# Designing a minibinder against Anti-sigma F factor

The target is Anti-sigma F factor.

Target sequence: MKNQMNLQFSALSQNESFARVTVASFITQLDPTMDELTEIKTVVSEAVTNAIIHGYESNSDGVVYISVTLHEDGVVELMIRDEGIGIDNVDEAKQPLYTTKPDLERSGMGFTIMENFMDEIRVESTVLEGTTLYLKKHLTNSKALCN

Starting binder sequence: SQEEEDARLRREIEEALREAARLLREVEARIRERGADEQIRMALKLFAYNMNRVKRAPNLRRALKKAEQARKLLERILEYVQ

The predicted pose of the binder on its target:
Amino acid sequence: MKNQMNLQFSALSQNESFARVTVASFITQLDPTMDELTEIKTVVSEAVTNAIIHGYESNSDGVVYISVTLHEDGVVELMIRDEGIGIDNVDEAKQPLYTTKPDLERSGMGFTIMENFMDEIRVESTVLEGTTLYLKKHLTNSKALCN
Amino acid sequence: SQEEEDARLRREIEEALREAARLLREVEARIRERGADEQIRMALKLFAYNMNRVKRAPNLRRALKKAEQARKLLERILEYVQ
């Protein structure tokens, strides 16, 4: 059975916390551990911030799209998409501790953090068309909440 | 068997932790030579987070994953400072 939520919102920094809380609330159906919940919340924060700051360069006219899919075997899939400037060289962006904007207030280590907390990460990006992140995490408790 | 799988996972965890300790000493040496910028400091915080979760992990598979992630972060730091 497929259980999916779709969310979209303006590329405003105040919407990052809304996205984080909404995704966290949705995944509680799979009974994640507190560490797993914290890790996913951090990943959502990093991914949304990447879209707003790097993808749209803080232009609030952009839209951030999130899909969350819950699988019965305890797998959480996240898709975070922007239609911003894209990533010129995806292989370079995956280099250790990479940042495109080292002078911004965060360290710019979003991919390293996401890779650390998720079991899988895949990046699809086209210059001037945007970036899509596909993320997957296997939760420890694979049972559904019904029992 | 479950006992054989557990024994294998424990050995792999121990190996990952030994390698992490070796890599950490190399990272520390590079930091003394070059200092640590913000990216290195954040990666070390993430390393510490992973190490703390090895013994708190809900099962041996997750403990191994955290130990391997800790080791991988140190490798990334060494690649970054080259």

Every structure and every effect of a substitution described here is computed, not measured.

## Round 1: M42F and Q69S

What happens when the binder takes M42F in helix 2 and Q69S in helix 3?

Prediction: The design ranks better and becomes the reference, the version on which further substitutions are made. M42 lies against target M109, whereas F42 also reaches target I113. S69 gives up the glutamine's hydrogen bond to the backbone of target N116. Fuller coverage of a hydrophobic patch may outweigh that loss, though neither substitution is tested alone.

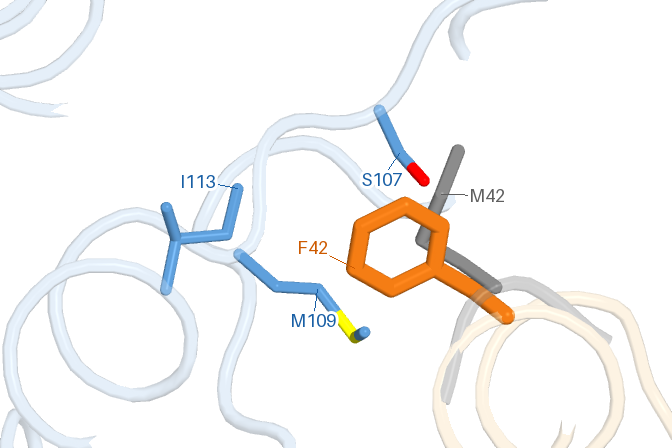
M42F near target S107, M109 and I113, with the old side chain gray, the new one orange and target residues blue. Each close-up shows one of several predicted models, with close polar atoms joined by dashes; the text counts only contacts that most of the models share.

## Round 2: K65Y and L73V

How do K65Y and L73V, both in helix 3, affect the binder?

Prediction: They are strongly disfavored by the calculation, and the reference stays. Binder K65 only skims target E115, N116, M118 and D119, while binder L73 grazes target T112 and N116. The variant cannot be placed reliably on the target. Such light contacts explain little, although a bulky ring may fit poorly where a flexible lysine lies near acidic residues.

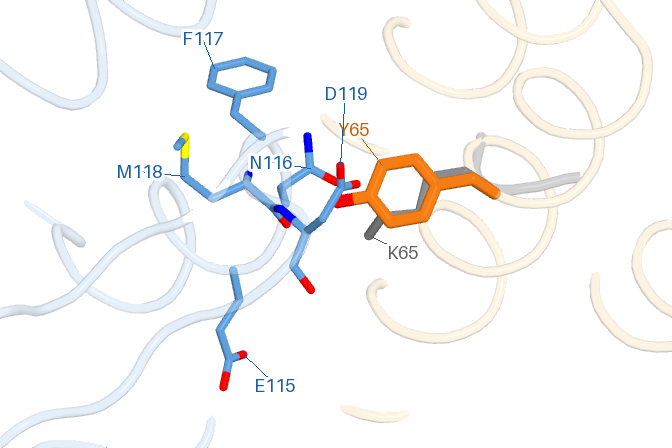
K65Y laid onto the reference pose, beside target residues E115 through D119.

## Round 3: Y49W and R62Q

What follows from Y49W in helix 2 together with R62Q in helix 3?

Prediction: This variant ranks worse and is set aside. W49 keeps the tyrosine's hydrogen bond to target E39 and its packing against target F117, and extends to target D35 and T38. Neutral Q62, however, loses the salt bridge to target D119. The lost charge may cost more than is gained from the larger ring and a new hydrogen bond between binder K65 and the backbone of target H138.

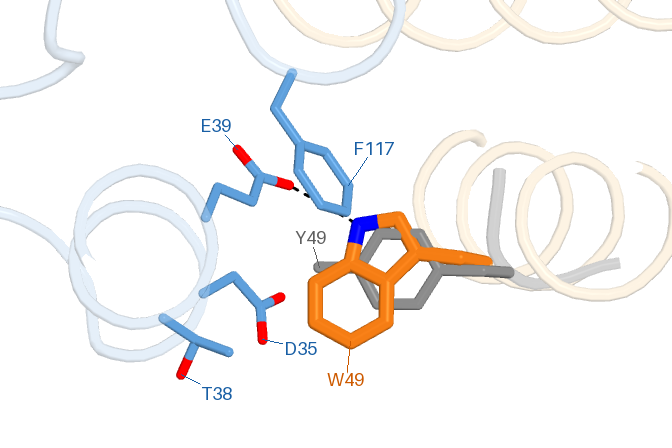
Y49W with target D35, T38, E39 and F117.

## Round 4: Y49F and R53H

Suppose helix 2 carries Y49F and R53H. Where does the design rank?

Prediction: It ranks far worse, so neither is kept. Lacking the hydroxyl, F49 still rests on target F117 but loses the hydrogen bond to target E39. The shorter, mostly neutral H53 hardly reaches target D35, the arginine's salt-bridge partner. Releasing this acidic patch probably explains the drop, despite a new salt bridge from binder K72 to target E115.

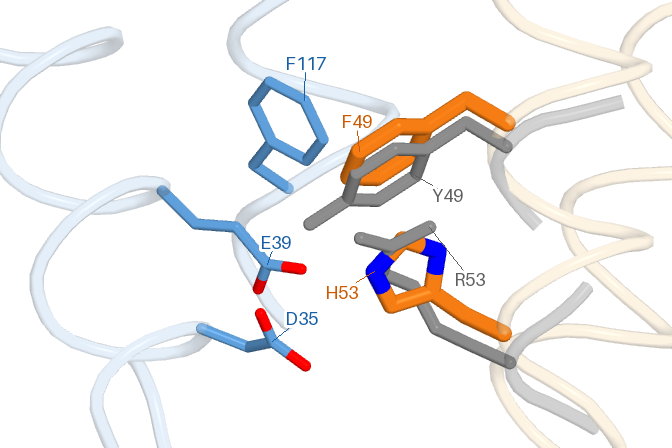
Y49F and R53H with target D35, E39 and F117.

## Round 5: S69Q and E79R

What do S69Q and E79R do in helix 3?

Prediction: The pair is predicted to be very harmful and is dropped. In the reference, S69 brushes target N116 and E79 leans on target P96, but the variant has no dependable binding mode. Because the starting design accommodates Q69, suspicion falls on the charge reversal at 79, though this round does not isolate it.

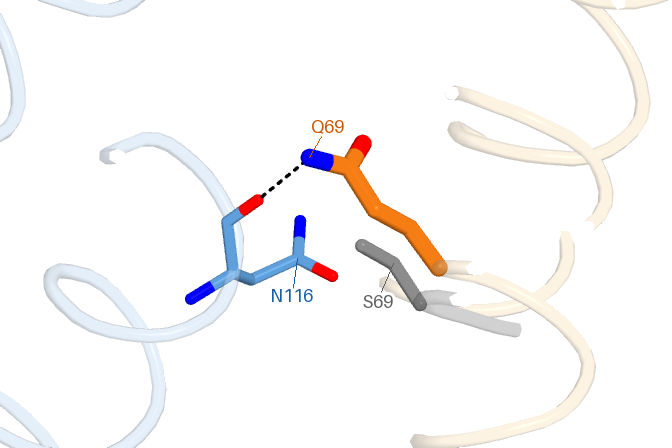
S69Q beside target N116.

## Round 6: E38P and L73V

How does the binder respond to E38P in helix 2 with L73V in helix 3?

Prediction: It ranks about the same, and the reference is unchanged. P38 settles against target E105, which the glutamate only grazes, and V73 remains marginal, near target N116. Binder Q39 gains a hydrogen bond to the backbone of target P102, and binder F42 meets target R106. Added contacts do not necessarily improve a design.

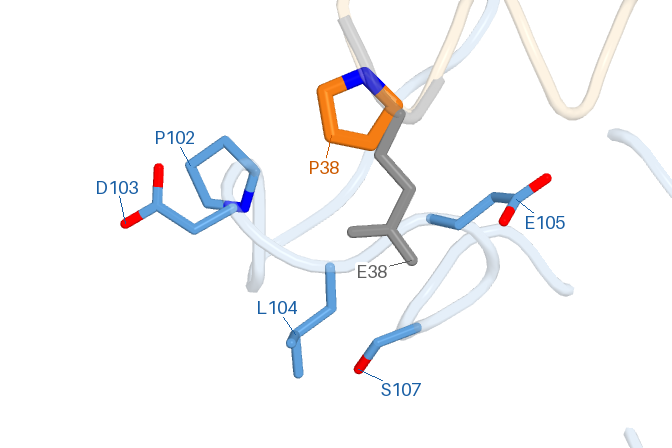
E38P near target P102, D103, L104, E105 and S107.

## Round 7: Q39R and L73V

And if L73V is paired with Q39R in helix 2?

Prediction: The combination is predicted to be harmless, with no clear gain, and is not adopted. Binder R39 preserves the glutamine's packing against target L97 and M109, adding contact with target T99 and a hydrogen bond to the L97 backbone. V73 again contributes little. Its tolerance in both pairings points to K65Y as the likelier problem in round 2.

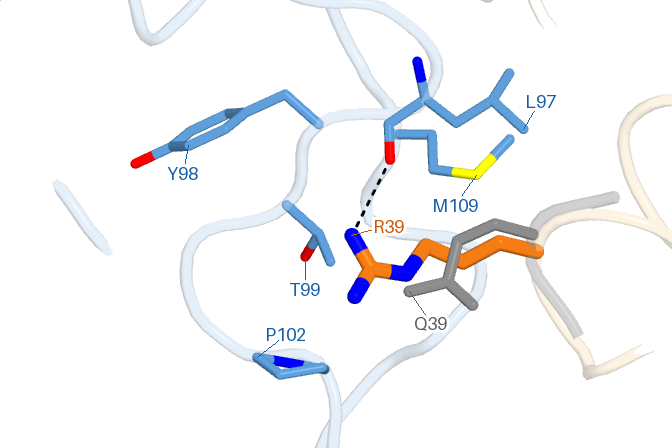
Q39R with target L97, Y98, T99, P102 and M109.

## Round 8: F42E and R76A

What is the effect of F42E in helix 2 and R76A in helix 3?

Prediction: A much weaker binder is expected, and the reference stands. Binder F42 covers target M109 and I113, while binder R76 lies on target P96 and forms a salt bridge with target E115. No convincing complex emerges for the variant. Putting a charge on a hydrophobic patch and removing a salt bridge could each be responsible.

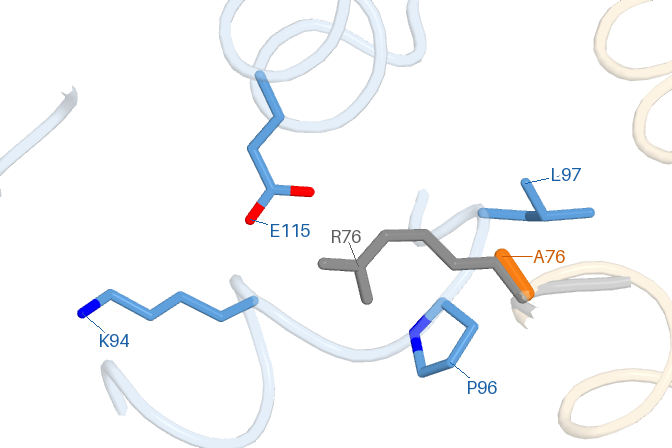
R76A overlaid on the reference pose, with target K94, P96, L97 and E115.

## Round 9: A43D and R62K

Where do A43D in helix 2 and R62K in helix 3 leave the design?

Prediction: It ranks far worse and is discarded. In the reference, A43 sits against target L97 and R62 pairs with target D119. The variant's placement is too uncertain to read contacts from. Lysine preserves the positive charge, whereas aspartate brings a carboxylate to a leucine surface, so A43D seems the more probable cause.

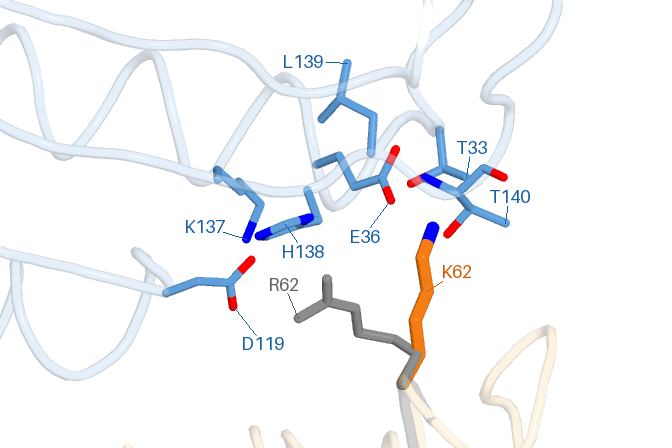
R62K laid onto the reference pose, near target E36, D119, K137, H138 and T140.

## Round 10: L46N and K65S

How does the calculation treat L46N in helix 2 with K65S in helix 3?

Prediction: It strongly disfavors them, and neither carries forward. Binder L46 nestles against target N116 and F117, while binder K65 makes only glancing contacts. The variant finds no well-defined position. A polar asparagine is plausibly a poor partner for the target's aromatic ring, though losing the lysine may also matter.

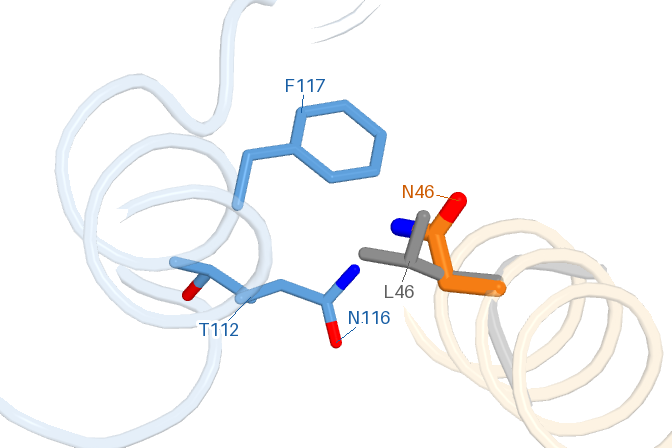
L46N superimposed on the reference pose, with target T112, N116 and F117.

## Round 11: Y49F and E79L

What comes of combining Y49F in helix 2 with E79L in helix 3?

Prediction: The result ranks far worse than the reference, which is retained. Binder Y49 hydrogen-bonds to target E39, and binder E79 contacts target P96. The new complex is not modelled with confidence, but phenylalanine cannot make that hydrogen bond. Both designs containing Y49F fall sharply, which suggests, without proving, that the hydroxyl matters.

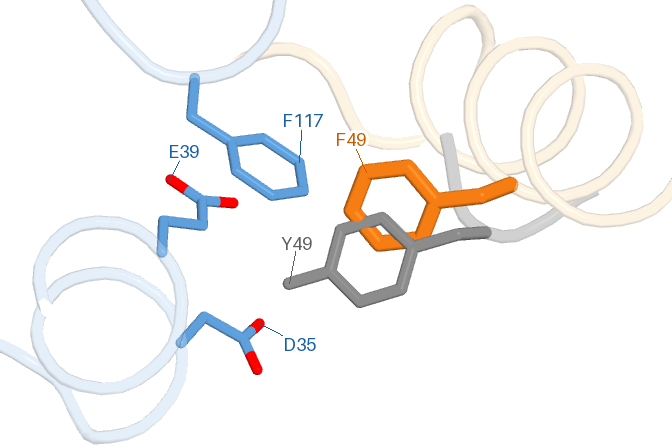
Y49F beside target D35, E39 and F117.

## Round 12: A43L and R53N

What if helix 2 receives A43L and R53N?

Prediction: This is expected to be a far weaker binder, and it is not kept. The reference sets A43 against target L97 and links R53 to target D35 through a salt bridge. The variant has no trustworthy pose. Leucine may be too large for the alanine's space, and a short, neutral asparagine cannot replace the charge pair.

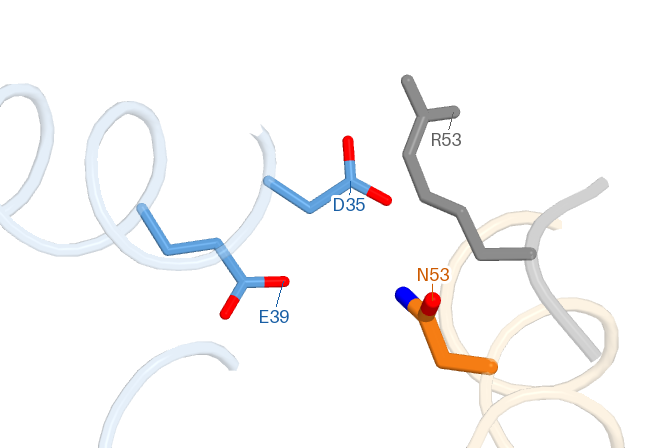
R53N with target D35 and E39.

## Round 13: E38R and N50Y

How do E38R and N50Y, also in helix 2, compare with the reference?

Prediction: They rank far worse and are left behind. Binder E38 scarcely meets target E105, whereas binder N50 hydrogen-bonds to target N116. How the variant would sit is unresolved. Since position 38 tolerates proline, the likelier trouble is a large ring replacing the compact amide at 50.

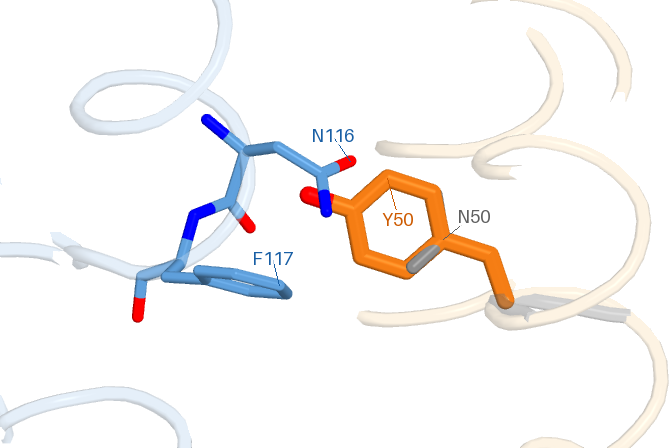
N50Y laid onto the reference pose, beside target N116 and F117.

## Round 14: Q39L and L46K

What do Q39L and L46K bring to helix 2?

Prediction: Together they are predicted to be very harmful, so the reference holds. Binder Q39 rests on target L97 and M109, and binder L46 on target N116 and F117. The variant yields no reliable arrangement. Leucine looks chemically reasonable at 39, so a charge at 46 is the more plausible culprit, echoing the polar substitution in round 10.

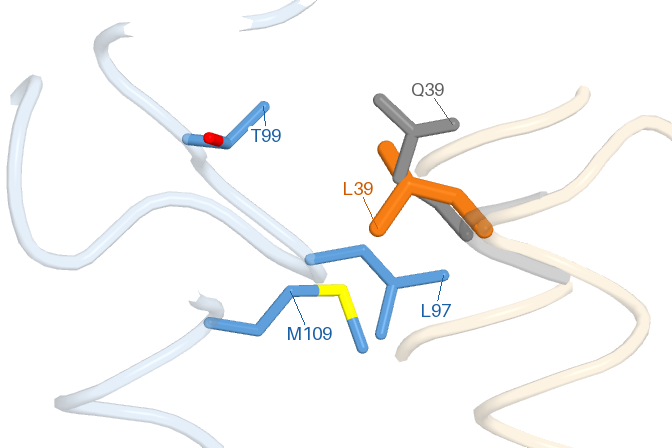
Q39L overlaid on the reference pose, with target L97, T99 and M109.

## Round 15: E38G and R62K

What happens with E38G in helix 2 and R62K in helix 3?

Prediction: The design ranks far better and becomes the new reference. R62 forms a salt bridge with target D119 but lies close to the positive target K137. K62 instead pairs with target E36, hydrogen-bonds to the backbone of target H138 and lies against target T140. G38 makes no persistent contact, while binder F42 gains target R106.

Relief of charge repulsion and the lysine's new partners may explain the gain, although removing a glutamate near target E105 could contribute. The result also strengthens the case against A43D in round 9.

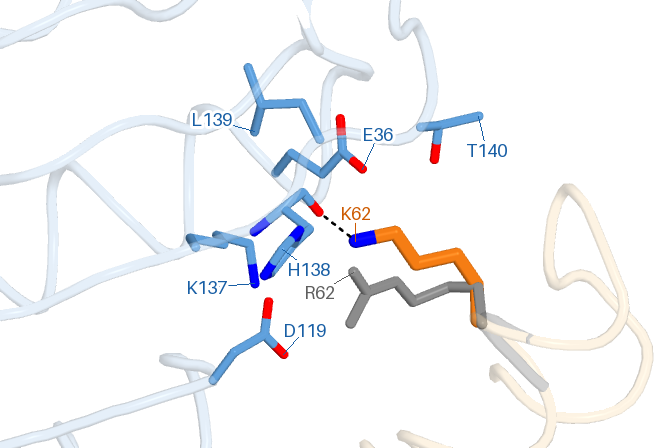
R62K with target E36, D119, K137, H138, L139 and T140.

## Round 16: Q39F and F42I

How does this reference respond to Q39F and F42I in helix 2?

Prediction: The variant is disfavored by the calculation and is not adopted. Binder F39 keeps target M109 but trades target L97 and T99 for T112. Binder I42 holds target M109 and I113 but loses R106. The binder shifts, bringing its L46 onto target I113 while separating its A43 from target L97 and breaking the salt bridge between its K65 and target D119. Reshaping one patch appears to cost contacts elsewhere.

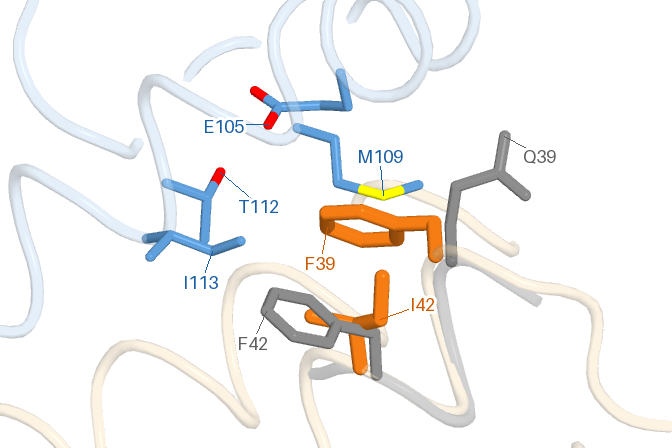
Q39F and F42I, with the old binder laid onto the new pose, near target E105, M109, T112 and I113.

## Round 17: L46Y and K62S

What is the outcome of L46Y in helix 2 plus K62S in helix 3?

Prediction: Much weaker binding is expected, and both are dropped. In the reference, L46 touches target N116 and K62 engages target E36, H138 and T140. The variant cannot be positioned with any certainty. Serine lacks the lysine's reach and charge, and tyrosine may crowd the leucine's site, so either could be at fault.

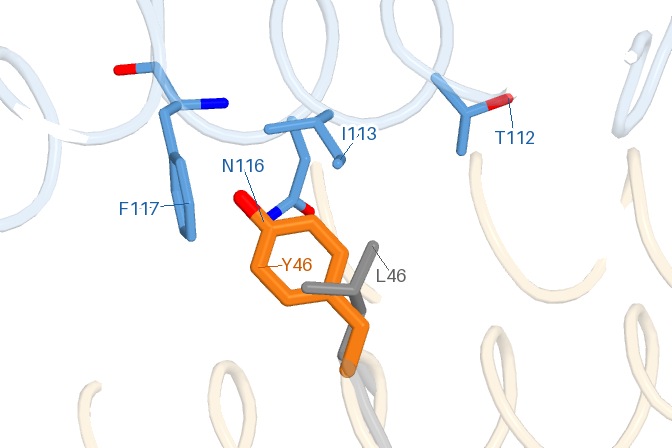
L46Y superimposed on the reference pose, with target T112, I113, N116 and F117.

## Round 18: I40L and R53Y

How do I40L and R53Y fare in helix 2?

Prediction: They rank far worse, leaving the reference in place. Either side chain at binder position 40 only brushes target L97. Y53 still lies against target D35 but cannot form the arginine's salt bridge. Binder R56 now pairs with D35 and binder I77 reaches L97, while binder K65 loses its packing against target D119. As in rounds 4 and 12, removing R53 is a likely cause.

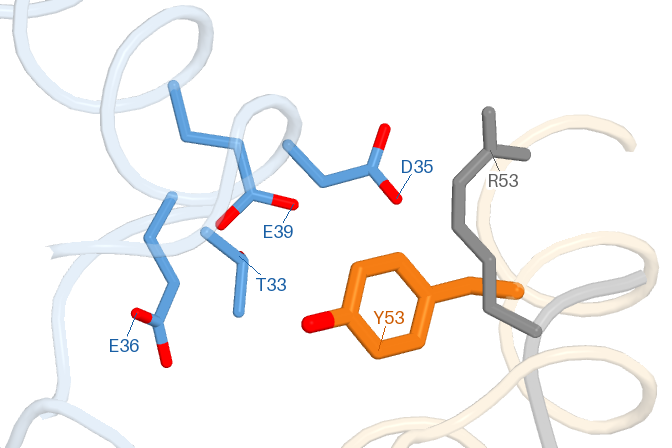
R53Y beside target T33, D35, E36 and E39.

## The resulting design

The best design comes from round 15. It carries E38G, M42F, R62K and Q69S, ranks far better than the start and has a confidently predicted interface.

Final binder sequence: SQEEEDARLRREIEEALREAARLLREVEARIRERGADGQIRFALKLFAYNMNRVKRAPNLRKALKKAESARKLLERILEYVQ

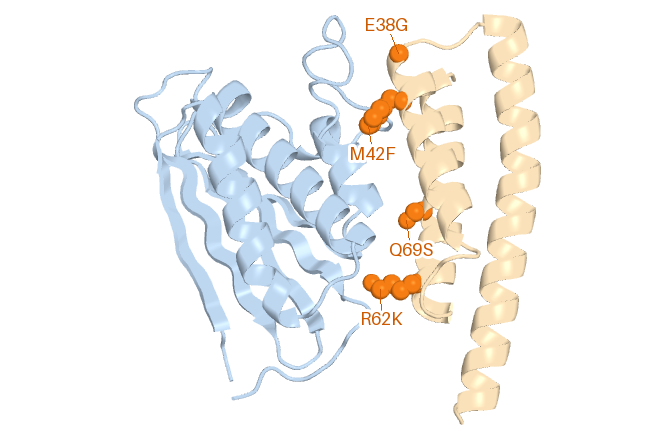
The whole final complex, with the target pale blue, the binder pale orange and side chains that differ from the start as orange spheres.

## What this target wants from a binder

The predictions favor closely fitted packing over the target's hydrophobic L97, M109 and I113. The binder supplies an aromatic F42, a small A43, Y80 and a long, flexible side chain at 39, where glutamine and arginine both appear acceptable. Nearby, target N116 is met by the binder's medium-sized, nonpolar L46 and hydrogen-bonding N50, and target P96 by binder R76 and E79.

They also favor long, positive side chains facing the target's acids. Binder R53 pairs with target D35, K62 with target E36, K66 with target E39, K65 with target D119 and R76 with target E115. Binder Y49 combines polar and nonpolar roles, offering a hydrogen bond to target E39 and a ring to target F117. Binder positions 38 and 73 seem more forgiving.

Because the substitutions come in pairs, these individual preferences remain inferences. The calculation disfavors designs that put acids at binder positions 42 or 43, enlarge 43 or 50, make 46 polar or bulky, remove the hydrogen-bond donor at 49, replace E79, or take the positive charge from 53, 62, 65 or 76.